Walking a helical minibinder across the surface of a CBS domain protein

The target is a CBS domain protein from Halobacteria, and the sequence used may be only one domain of it: MSLDDLMRTDVVTTAPETPVDKVAAVMRDENVGSVVVVADGTPVGLVTDRDIAVRVAAGGEDPSTLTAESAMTPDPVTVDDDTGVFDLCTTMCDHEVRRMPVTDDGELVGIVTLDDLIVLLTAELGNLAGVIGAESPPY
The binder is a 65-residue minibinder, which began as: QSFFLKNEKELEELLQMAEMVIPLIPKIDDDDGDDYGFSDEVRKELKDALIETREKLKALYRARQ

Computed backbone of the complex, before any changes:
């Protein structure tokens, strides 16, 4: 079981200087709740629809001038693209995050999410349960 | 029974990963909506499926002890 089987390479990204009204439009058009902020190929932050809602709707900031860099959570927890899935689970649990950019020598190459991990684990456990059931008849 | 002896490490790792991930789902009550096509309803179904599969596997493992 490898990270290549789990990772999405079609990562939704934005530049740090992008105004959040445009970031929100990207979220709408790509049907995502978060966008990775990338500077020079490096993931530097995550912006969520909650981040935008809090800063704009609750905070009254102007969405045409507030930037992704200003609204983001900086320094996201990442994993290297050669990280094993077990170590990825450990990292996700230790940092209590639902998504992590995947990097190759610091450059963004993908994203892993808790939802995709759940799908993978359920499939792998189901495969093992099927094999064990065939070796150990229920009677 | 020979399956468990041959694949015990993989089984233990998969069970450990499930044990780490399952509590994380409700603890991160993330209100940032869907993520790459996963709605709240789908997430609940996935969580339930993982829990059921984990329990099925643990029951099969205990039956062989």
């Amino acid at each position: 079981m490898s990270l290549d089987d789990l990772m999405r390479t079609d990562v939704v990204t934005t530049a740090p200087e992008t105004p959040v009204d445009k970031v929100a439009a990207v979220m709408r058009d790509e049907n995502v709740g978060s966008v990775v902020v990338v500077a020079d190929g490096t993931p530097v932050g995550l912006v969520t629809d909650r981040d935008i809602a809090v800063r704009v709707a609750a905070g009254g900031e102007d969405p045409s001038t507030l930037t992704a860099e200003s609204a983001m959570t900086p320094d996201p927890v990442t994993v290297d693209d050669d990280t094993g899935v077990f170590d990825l689970c450990t990292t996700m649990c230790d940092h209590e995050v639902r998504r992590m950019p995947v990097t190759d020598d610091g450059e963004l190459v993908g994203i892993v999410t808790l939802d995709d991990l759940i799908v993978l684990l359920t499939a792998e456990l189901g495969n093992l349960a099927g094999v064990i059931g065939a070796e150990s008849p229920p009677y | 029974q020979s399956f468990f002896l041959k694949n015990e490490k993989e089984l233990e790792e998969l069970l450990q990963m499930a044990e780490m991930v399952i509590p994380l789902i409700p603890k991160i009550d993330d209100d940032d909506g869907d993520d790459y096509g996963f709605s709240d309803e789908v997430r609940k179904e996935l969580k339930d499926a993982l829990i059921e599969t984990r329990e099925k596997l643990k029951a099969l493992y205990r039956a062989r002890q």

The modelled site on the target is mostly helical. Its centre is greasy, built from Val85, Phe86, Cys89, Leu114, Ile118, Leu121, Leu125, Leu128 and Ile132. Charge surrounds it: Arg50, Arg98 and Arg99 on one side, with Glu96, Asp115, Glu124 and Glu135 also within reach. Loops around Arg8, Val12 and Asn31 to Gly33 complete the site. The binder laid two helices over the greasy centre, and the acidic loop joining them sat near the arginines, with Tyr36 reaching Val12 and Val32. No structure or outcome here was measured: complexes were predicted by computer, and effects on binding were judged from those models. Each step made one or more swaps in the incumbent, the best design so far.

Step 1 combined Gln1→Ser at the binder's start with Leu14→Thr and Leu24→Phe in helix 1. The modelled interface improved, and all three swaps were kept. Thr14 still touched the target's Leu125 and Leu128 but gave up Met1 and Glu124. Phe24 kept Cys93, Glu96 and Leu114 while losing Met92, and Ser1 gained Glu135. The extra aromatic bulk at 24 may have helped, but the contacts don't settle which swap mattered.

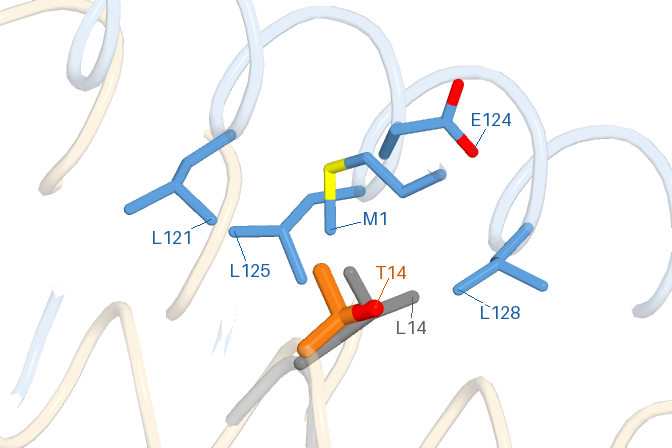
Leu14→Thr on the binder, with the old side chain in gray, the new one in orange, and target residues Met1, Leu121, Glu124, Leu125 and Leu128 in blue. Each close-up shows one of several predicted models, with close polar atoms joined by dashes; the description keeps to bonds found in a majority of the models.

Step 2 brought Glu13→Asn in helix 1, Asp35→Asn in the loop and Arg64→Ala near the end of helix 2. The design ranked far lower than the incumbent and was dropped. Arg64's side chain had hydrogen-bonded to the backbone of the target's Ile132 and packed against Ile132 and Glu135; Ala64 touched nothing steadily. Asn35 exchanged a hydrogen bond to Gly33's backbone for one to Val32's, and Asn13 rested on Phe86. Losing the long, charged arginine probably hurt, though its share is unknown.

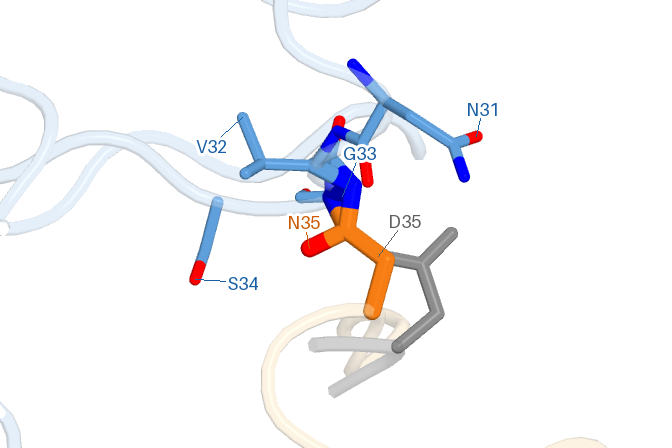
Asp35→Asn in the binder's loop, beside target residues Asn31, Val32, Gly33 and Ser34.

Step 3 paired Thr14→Arg in helix 1 with Asp34→Ala in the loop and Ala49→Thr in helix 2. The result scored below the incumbent, so none was kept. Arg14 did gain a salt bridge with the target's Glu124, as opposite charges would suggest, and Thr49 packed on Thr122. Elsewhere, binder Arg43 lost its salt bridge with Asp115, and Leu15 came away from Leu125. Those losses may have outweighed the new bridge.

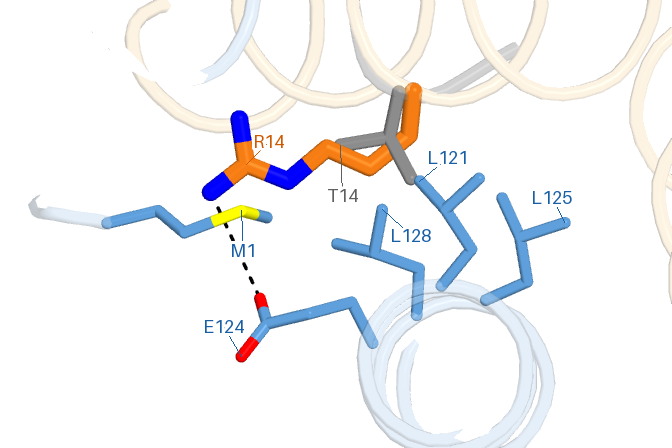
Thr14→Arg on the binder, with target residues Met1, Leu121, Glu124, Leu125 and Leu128.

Step 4 tried Asp31→Asn at the end of helix 1, with Leu57→Phe and Leu60→Ile in helix 2. The modelled interface was essentially unchanged, and the incumbent stood. Phe57 held Leu125, Leu128 and Ala129 and added Ile132, while Ile60 moved from Ala129 to Ile132. Residue 31 was only marginally in contact either way. One greasy side chain replaced another at both helix 2 positions, which may be why so little changed.

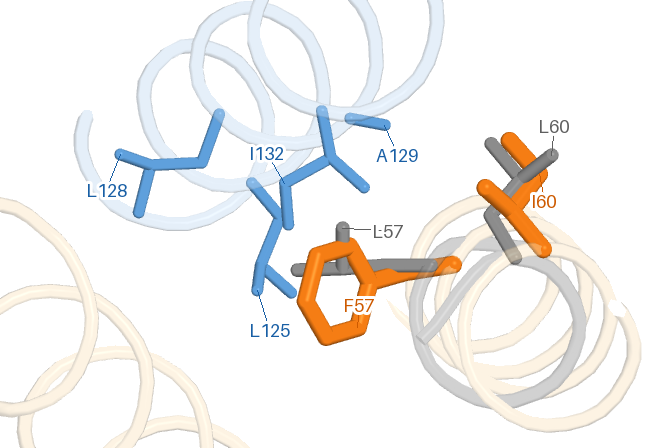
Leu57→Phe and Leu60→Ile on the binder, with target residues Leu125, Leu128, Ala129 and Ile132.

Step 5 joined Asp31→Lys to Leu57→Met. This version ranked lower, and both swaps were set aside. Met57 kept leucine's contacts and also reached Ile132, so nothing there explains the decline. Lys31 put a positive charge near the target's Arg50, where an aspartate had been, and that is a plausible cost.

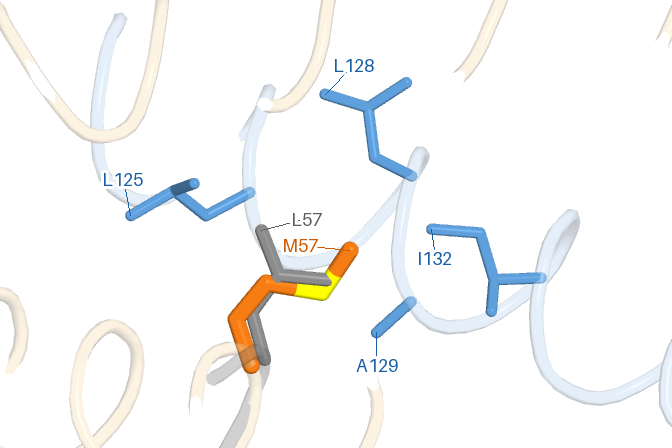
Leu57→Met on the binder, with target residues Leu125, Leu128, Ala129 and Ile132.

Step 6 placed three swaps along helix 1: Phe3→Pro, Leu11→Val and Ala18→Phe. The predicted interface deteriorated badly, and the incumbent stayed. The model could no longer place the binder with confidence, so the new contacts can't be read. Before, Phe3 had packed on Val131, Leu11 on Leu128, and little Ala18 had sat lightly by Leu121 and Leu125. Proline fits poorly inside a helix, and phenylalanine is far bulkier than alanine; either could have contributed.

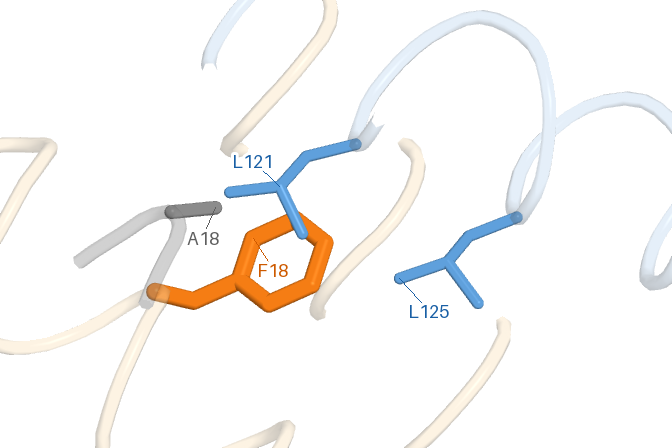
Ala18→Phe on the binder's first helix, near target residues Leu121 and Leu125.

Step 7 made Thr14→Leu and Val21→Phe in helix 1, plus Tyr36→Glu in the loop. It scored far below the incumbent and was rejected. Phe21 reached more of the greasy surface, including Cys93, Leu114 and Leu117. Tyr36, however, had packed on Arg8, Val12 and Val32, with hydrogen bonds to Arg8 and to Val12's backbone. Glu36 kept only Val32 from that set, adding a salt bridge with Arg99 and a hydrogen bond to Ser34. A charged side chain probably replaced the aromatic ring poorly.

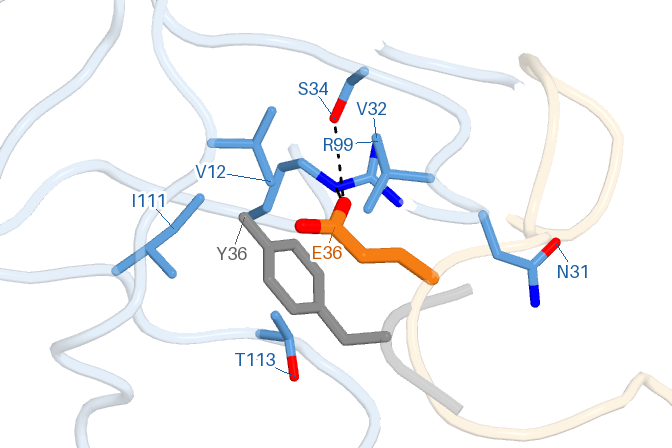
Tyr36→Glu in the binder's loop, with target residues Val12, Asn31, Val32, Ser34, Arg99, Ile111 and Thr113.

Step 8 changed Ile28→Asp late in helix 1 and Arg64→Ile in helix 2. The modelled interface deteriorated, and neither swap survived. Ile28 had packed on Glu96, Arg98 and Leu114; Asp28 held nothing steadily. Ile64 likewise lost Ile132 and Glu135. Each swap removed an anchor, so the blame can't be divided.

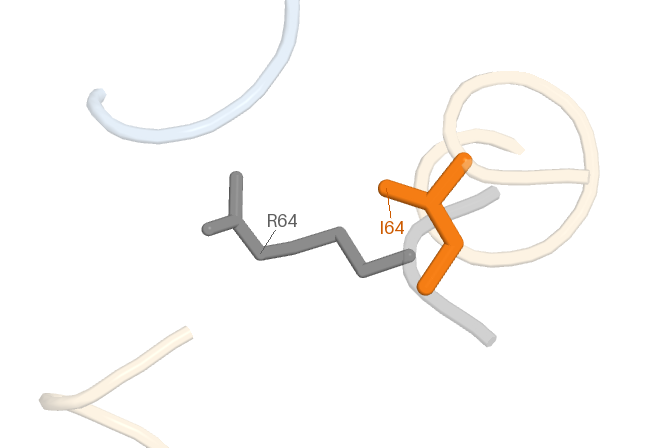
Arg64→Ile on the binder, with the old binder laid onto the new pose and no target residue close enough to draw.

Step 9 took Ala18→Val in helix 1 and Arg64→Tyr in helix 2. The design ranked far lower, leaving the incumbent in place. The whole binder shifted in the model. Val18 packed on Leu121, but Tyr64 had no steady partner, and Phe3 and Phe4 left Val131 and Ile132. Tyrosine lacks arginine's charge, though the shift makes any single cause uncertain.

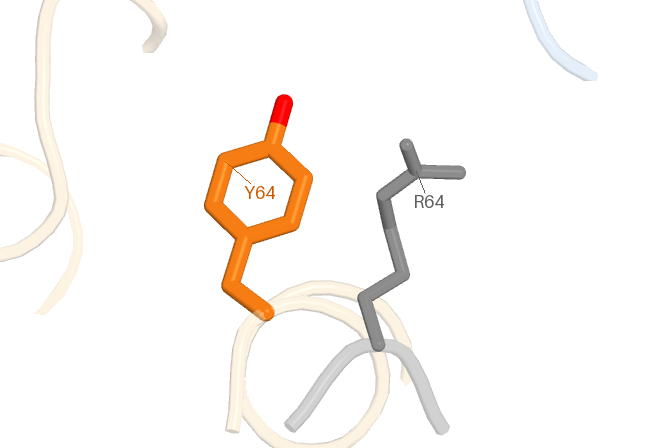
Arg64→Tyr on the binder, with the old binder laid onto the new pose and no target residue close enough to draw.

Step 10 exchanged greasy or neutral side chains: Gln16→Met and Ile28→Leu in helix 1, and Leu46→Phe in helix 2. It scored below the incumbent and went no further. Met16 stayed on Phe86 and Phe46 on Val119, while Leu28 kept Arg98 and Leu114 but lost Glu96. Tyr36 also let go of Val12. These modest changes don't clearly explain the drop.

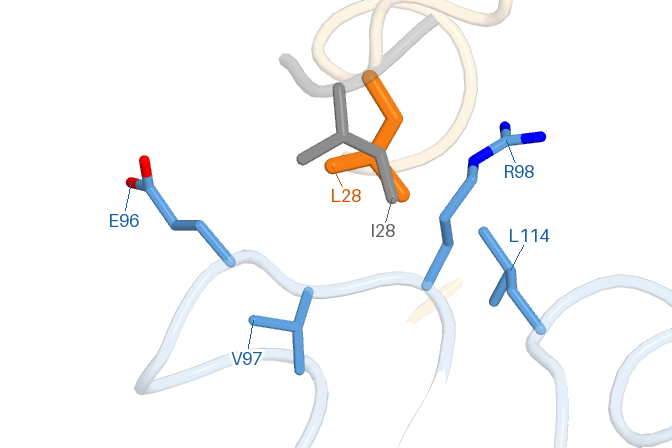
Ile28→Leu on the binder, with target residues Glu96, Val97, Arg98 and Leu114.

Step 11 put Asp34→Glu and Tyr36→Asp in the loop and Leu60→Ala in helix 2. The predicted interface was much worse, and the incumbent remained. Asp36 formed a salt bridge with Arg99 and a hydrogen bond to Ser34, but lost tyrosine's contacts with Arg8, Val12 and Val32. Ala60 moved from Ala129 to Ile132, and neighbouring Leu57 lost Leu125. As with glutamate, the new charge probably didn't make up for the missing ring.

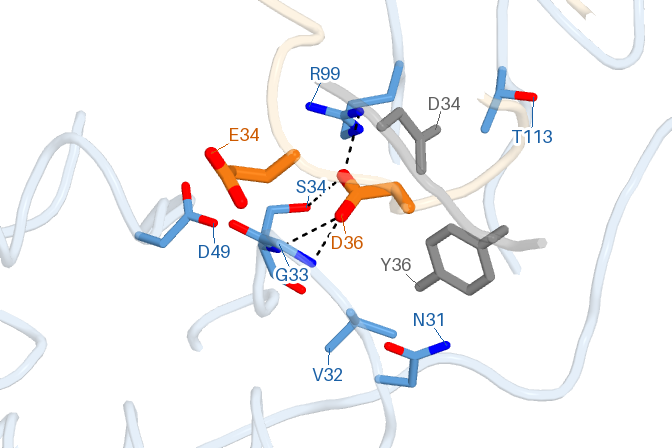
Tyr36→Asp and Asp34→Glu in the binder's loop, with target residues Asn31, Val32, Gly33, Ser34, Asp49, Arg99 and Thr113.

Step 12 tested Glu10→Ser and Asp31→Thr in helix 1 with Asp34→Leu in the loop. The combination ranked lower and was discarded. Ser10 no longer placed a negative charge near the target's Glu124, which might have been expected to help. Thr31 still just brushed Arg50, and Leu34 made a backbone-to-backbone hydrogen bond with Gly33. The contacts offer no clear reason for the decline.

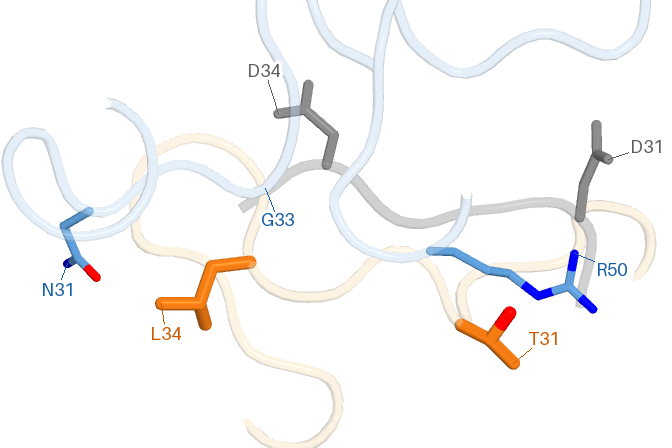
Asp34→Leu and Asp31→Thr on the binder, with the old binder laid onto the new pose beside target residues Asn31, Gly33 and Arg50.

Step 13 combined Asn7→Leu in helix 1 with Ala49→Lys and Leu50→Phe in helix 2. The modelled interface improved, so all three joined the incumbent. Phe50 kept Ile118, Leu121 and Thr122 and added Leu125, while Leu7 packed on Val131. Lys49 remained at the fringe near Thr122. Phe3, Phe4 and Leu11 gave up some contacts in exchange. Greater greasy bulk at 7 and 50 suits this surface, but neither swap was tested alone.

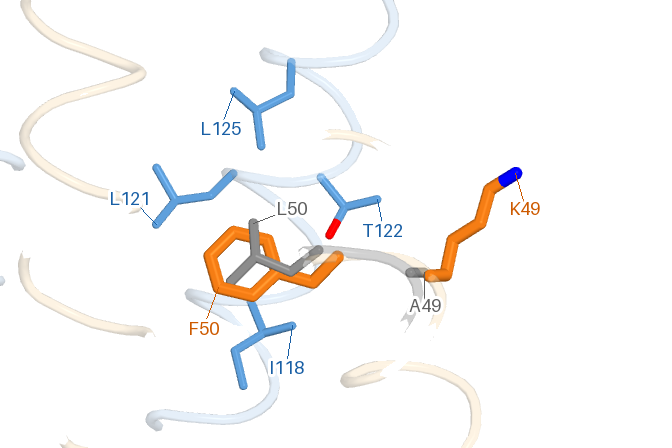
Leu50→Phe and Ala49→Lys on the binder's second helix, with target residues Ile118, Leu121, Thr122 and Leu125.

Step 14 introduced Leu11→Thr in helix 1 and Gly33→Asp in the loop. The design ranked higher, and both swaps were carried forward. Thr11 still packed on Ile132, as Leu11 had. Asp33 came close to the target's Asp49, a pairing of like charges that would not ordinarily help. The contacts therefore leave the gain unexplained.

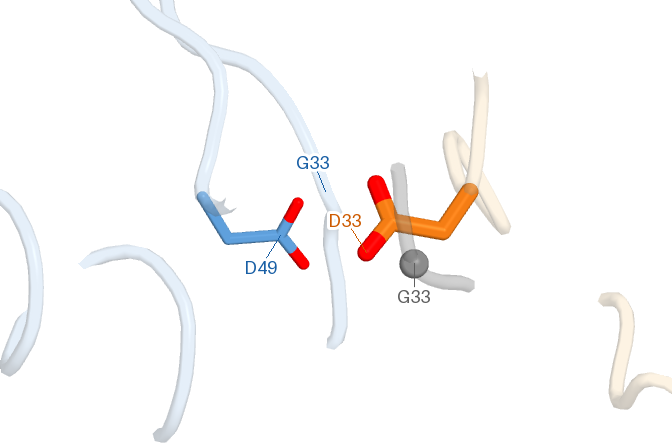
Gly33→Asp in the binder's loop, with target residues Gly33 and Asp49.

Step 15 brought together Ala18→Val in helix 1, Tyr36→Phe in the loop and Leu60→Phe in helix 2. The result scored far below the incumbent, and all three were dropped. The pose shifted again. Phe36 lost every steady contact, including those with Arg8 and Val12, and Arg43 lost Asp115. Phenylalanine lacks only tyrosine's hydroxyl, so that polar group may matter, but the companion swaps could equally have moved the binder.

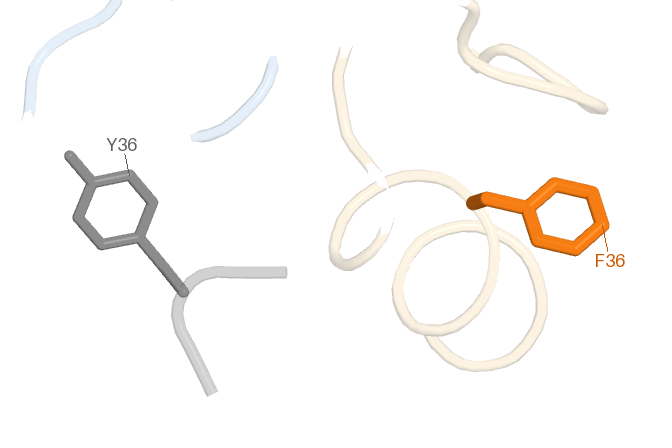
Tyr36→Phe in the binder's loop, with the old binder laid onto the new pose and no target residue close enough to draw.

Step 16 made Gln16→Met in helix 1, Tyr36→Gly in the loop and Arg43→Tyr in helix 2. The predicted interface deteriorated, and the incumbent held. Gly36, with no side chain, only grazed Asn31. Tyr43 kept a hydrogen bond to Asp115 but not arginine's salt bridge, and Met16 stayed on Phe86. Losing the ring at 36 and the charge at 43 are both reasonable suspects.

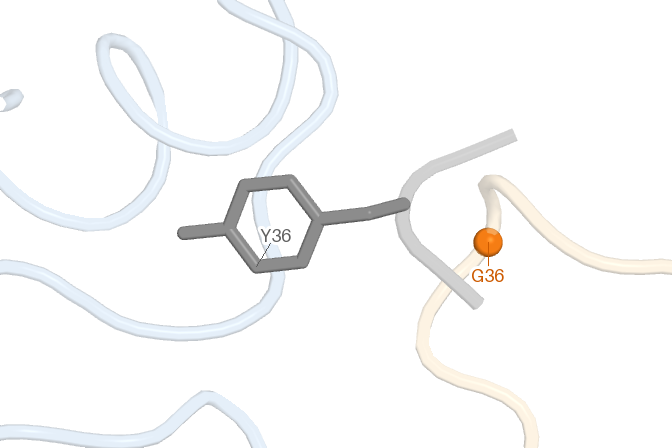
Tyr36→Gly in the binder's loop, with the old binder laid onto the new pose and no target residue close enough to draw.

Step 17 changed Asp33→Asn in the loop, with Leu57→Phe and Tyr61→Leu in helix 2. The score barely moved, and the incumbent was retained. Asn33 removed the like charge near Asp49 without visible benefit. Phe57 again added Ile132 to leucine's contacts, while Phe50 lost Leu125. Residue 61 only skimmed Ile132 in either form, so little was at stake there.

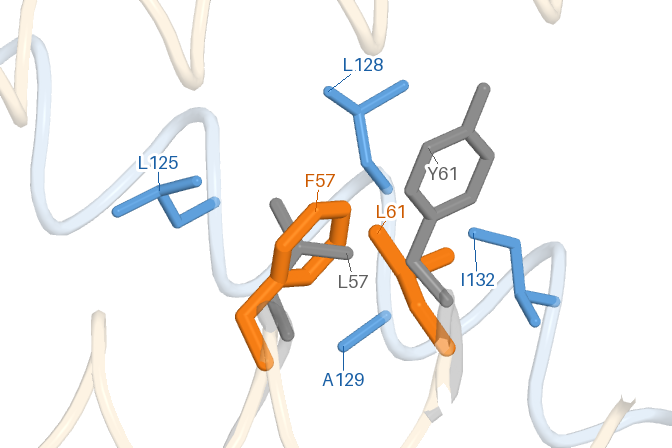
Leu57→Phe and Tyr61→Leu on the binder, with target residues Leu125, Leu128, Ala129 and Ile132.

Step 18 set Glu10→Arg and Ile28→Met in helix 1 beside Asp35→Gln in the loop. It ranked about level with the incumbent, so nothing was adopted. Arg10 turned a like-charge approach to Glu124 into a salt bridge. Met28 left Arg98 but touched Leu114, Asp115 and Ile118. Gln35 swapped its link to Gly33's backbone for others at Arg8, Glu30 and Asn31, while Tyr36 lost Val12. Gains and losses may simply have balanced.

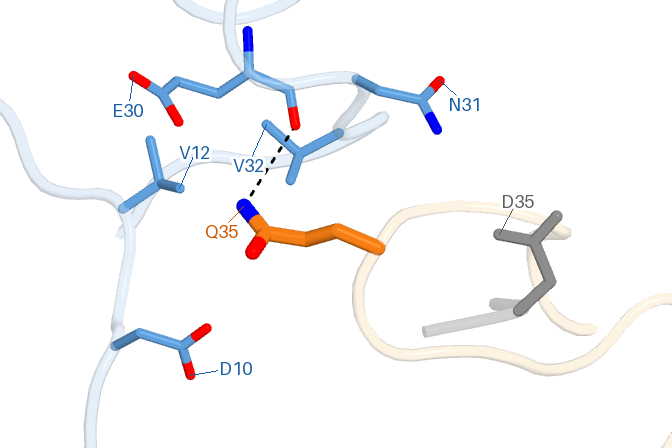
Asp35→Gln in the binder's loop, with the old binder laid onto the new pose beside target residues Asp10, Val12, Glu30, Asn31 and Val32.

The overall best was the design from step 14, which ranked far above the starting one in the predictions. It carries Ser1, Leu7, Thr11, Thr14, Phe24, Asp33, Lys49 and Phe50: SSFFLKLEKETEETLQMAEMVIPFIPKIDDDDDDDYGFSDEVRKELKDKFIETREKLKALYRARQ

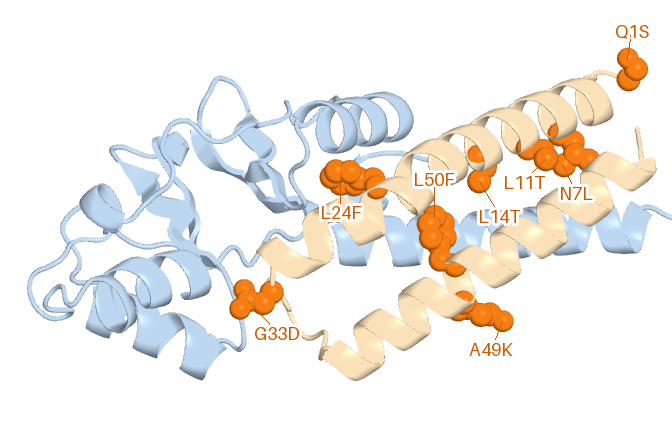
The whole final complex, with the target in pale blue, the binder in pale orange, and side chains that differ from the start as orange spheres.

For this target, the predictions favor a greasy core on both helices. Met17, Met20, Phe24 and Ile25 in helix 1, and Phe50, Leu57 and Leu60 in helix 2, cover the surface from Phe86 to Ala129. Position 57 accepted phenylalanine twice without loss. Position 28 seems to want a greasy side chain: methionine was tolerated, whereas aspartate and leucine came in lower-ranked combinations. Thr14 outranked designs with arginine or leucine there, and Ala18 is best left small, since valine and phenylalanine appeared only in designs that fell far behind.

Around that core, polar side chains need the right partners. Tyr36 is the clearest case: glutamate, aspartate, phenylalanine and glycine all came with lower rankings and lost its contacts at Arg8 and Val12. Arg64 looks similar, as alanine, isoleucine and tyrosine all lost its hold on Ile132 and Glu135. Arg43 suits Asp115, and acidic loop residues suit Arg98 and Arg99. Yet a new salt bridge alone did not ensure a better ranking, so charge should not be bought by giving up Tyr36. Almost all of these swaps were tested in company, so each lesson is a lead for single-swap tests, not a settled rule.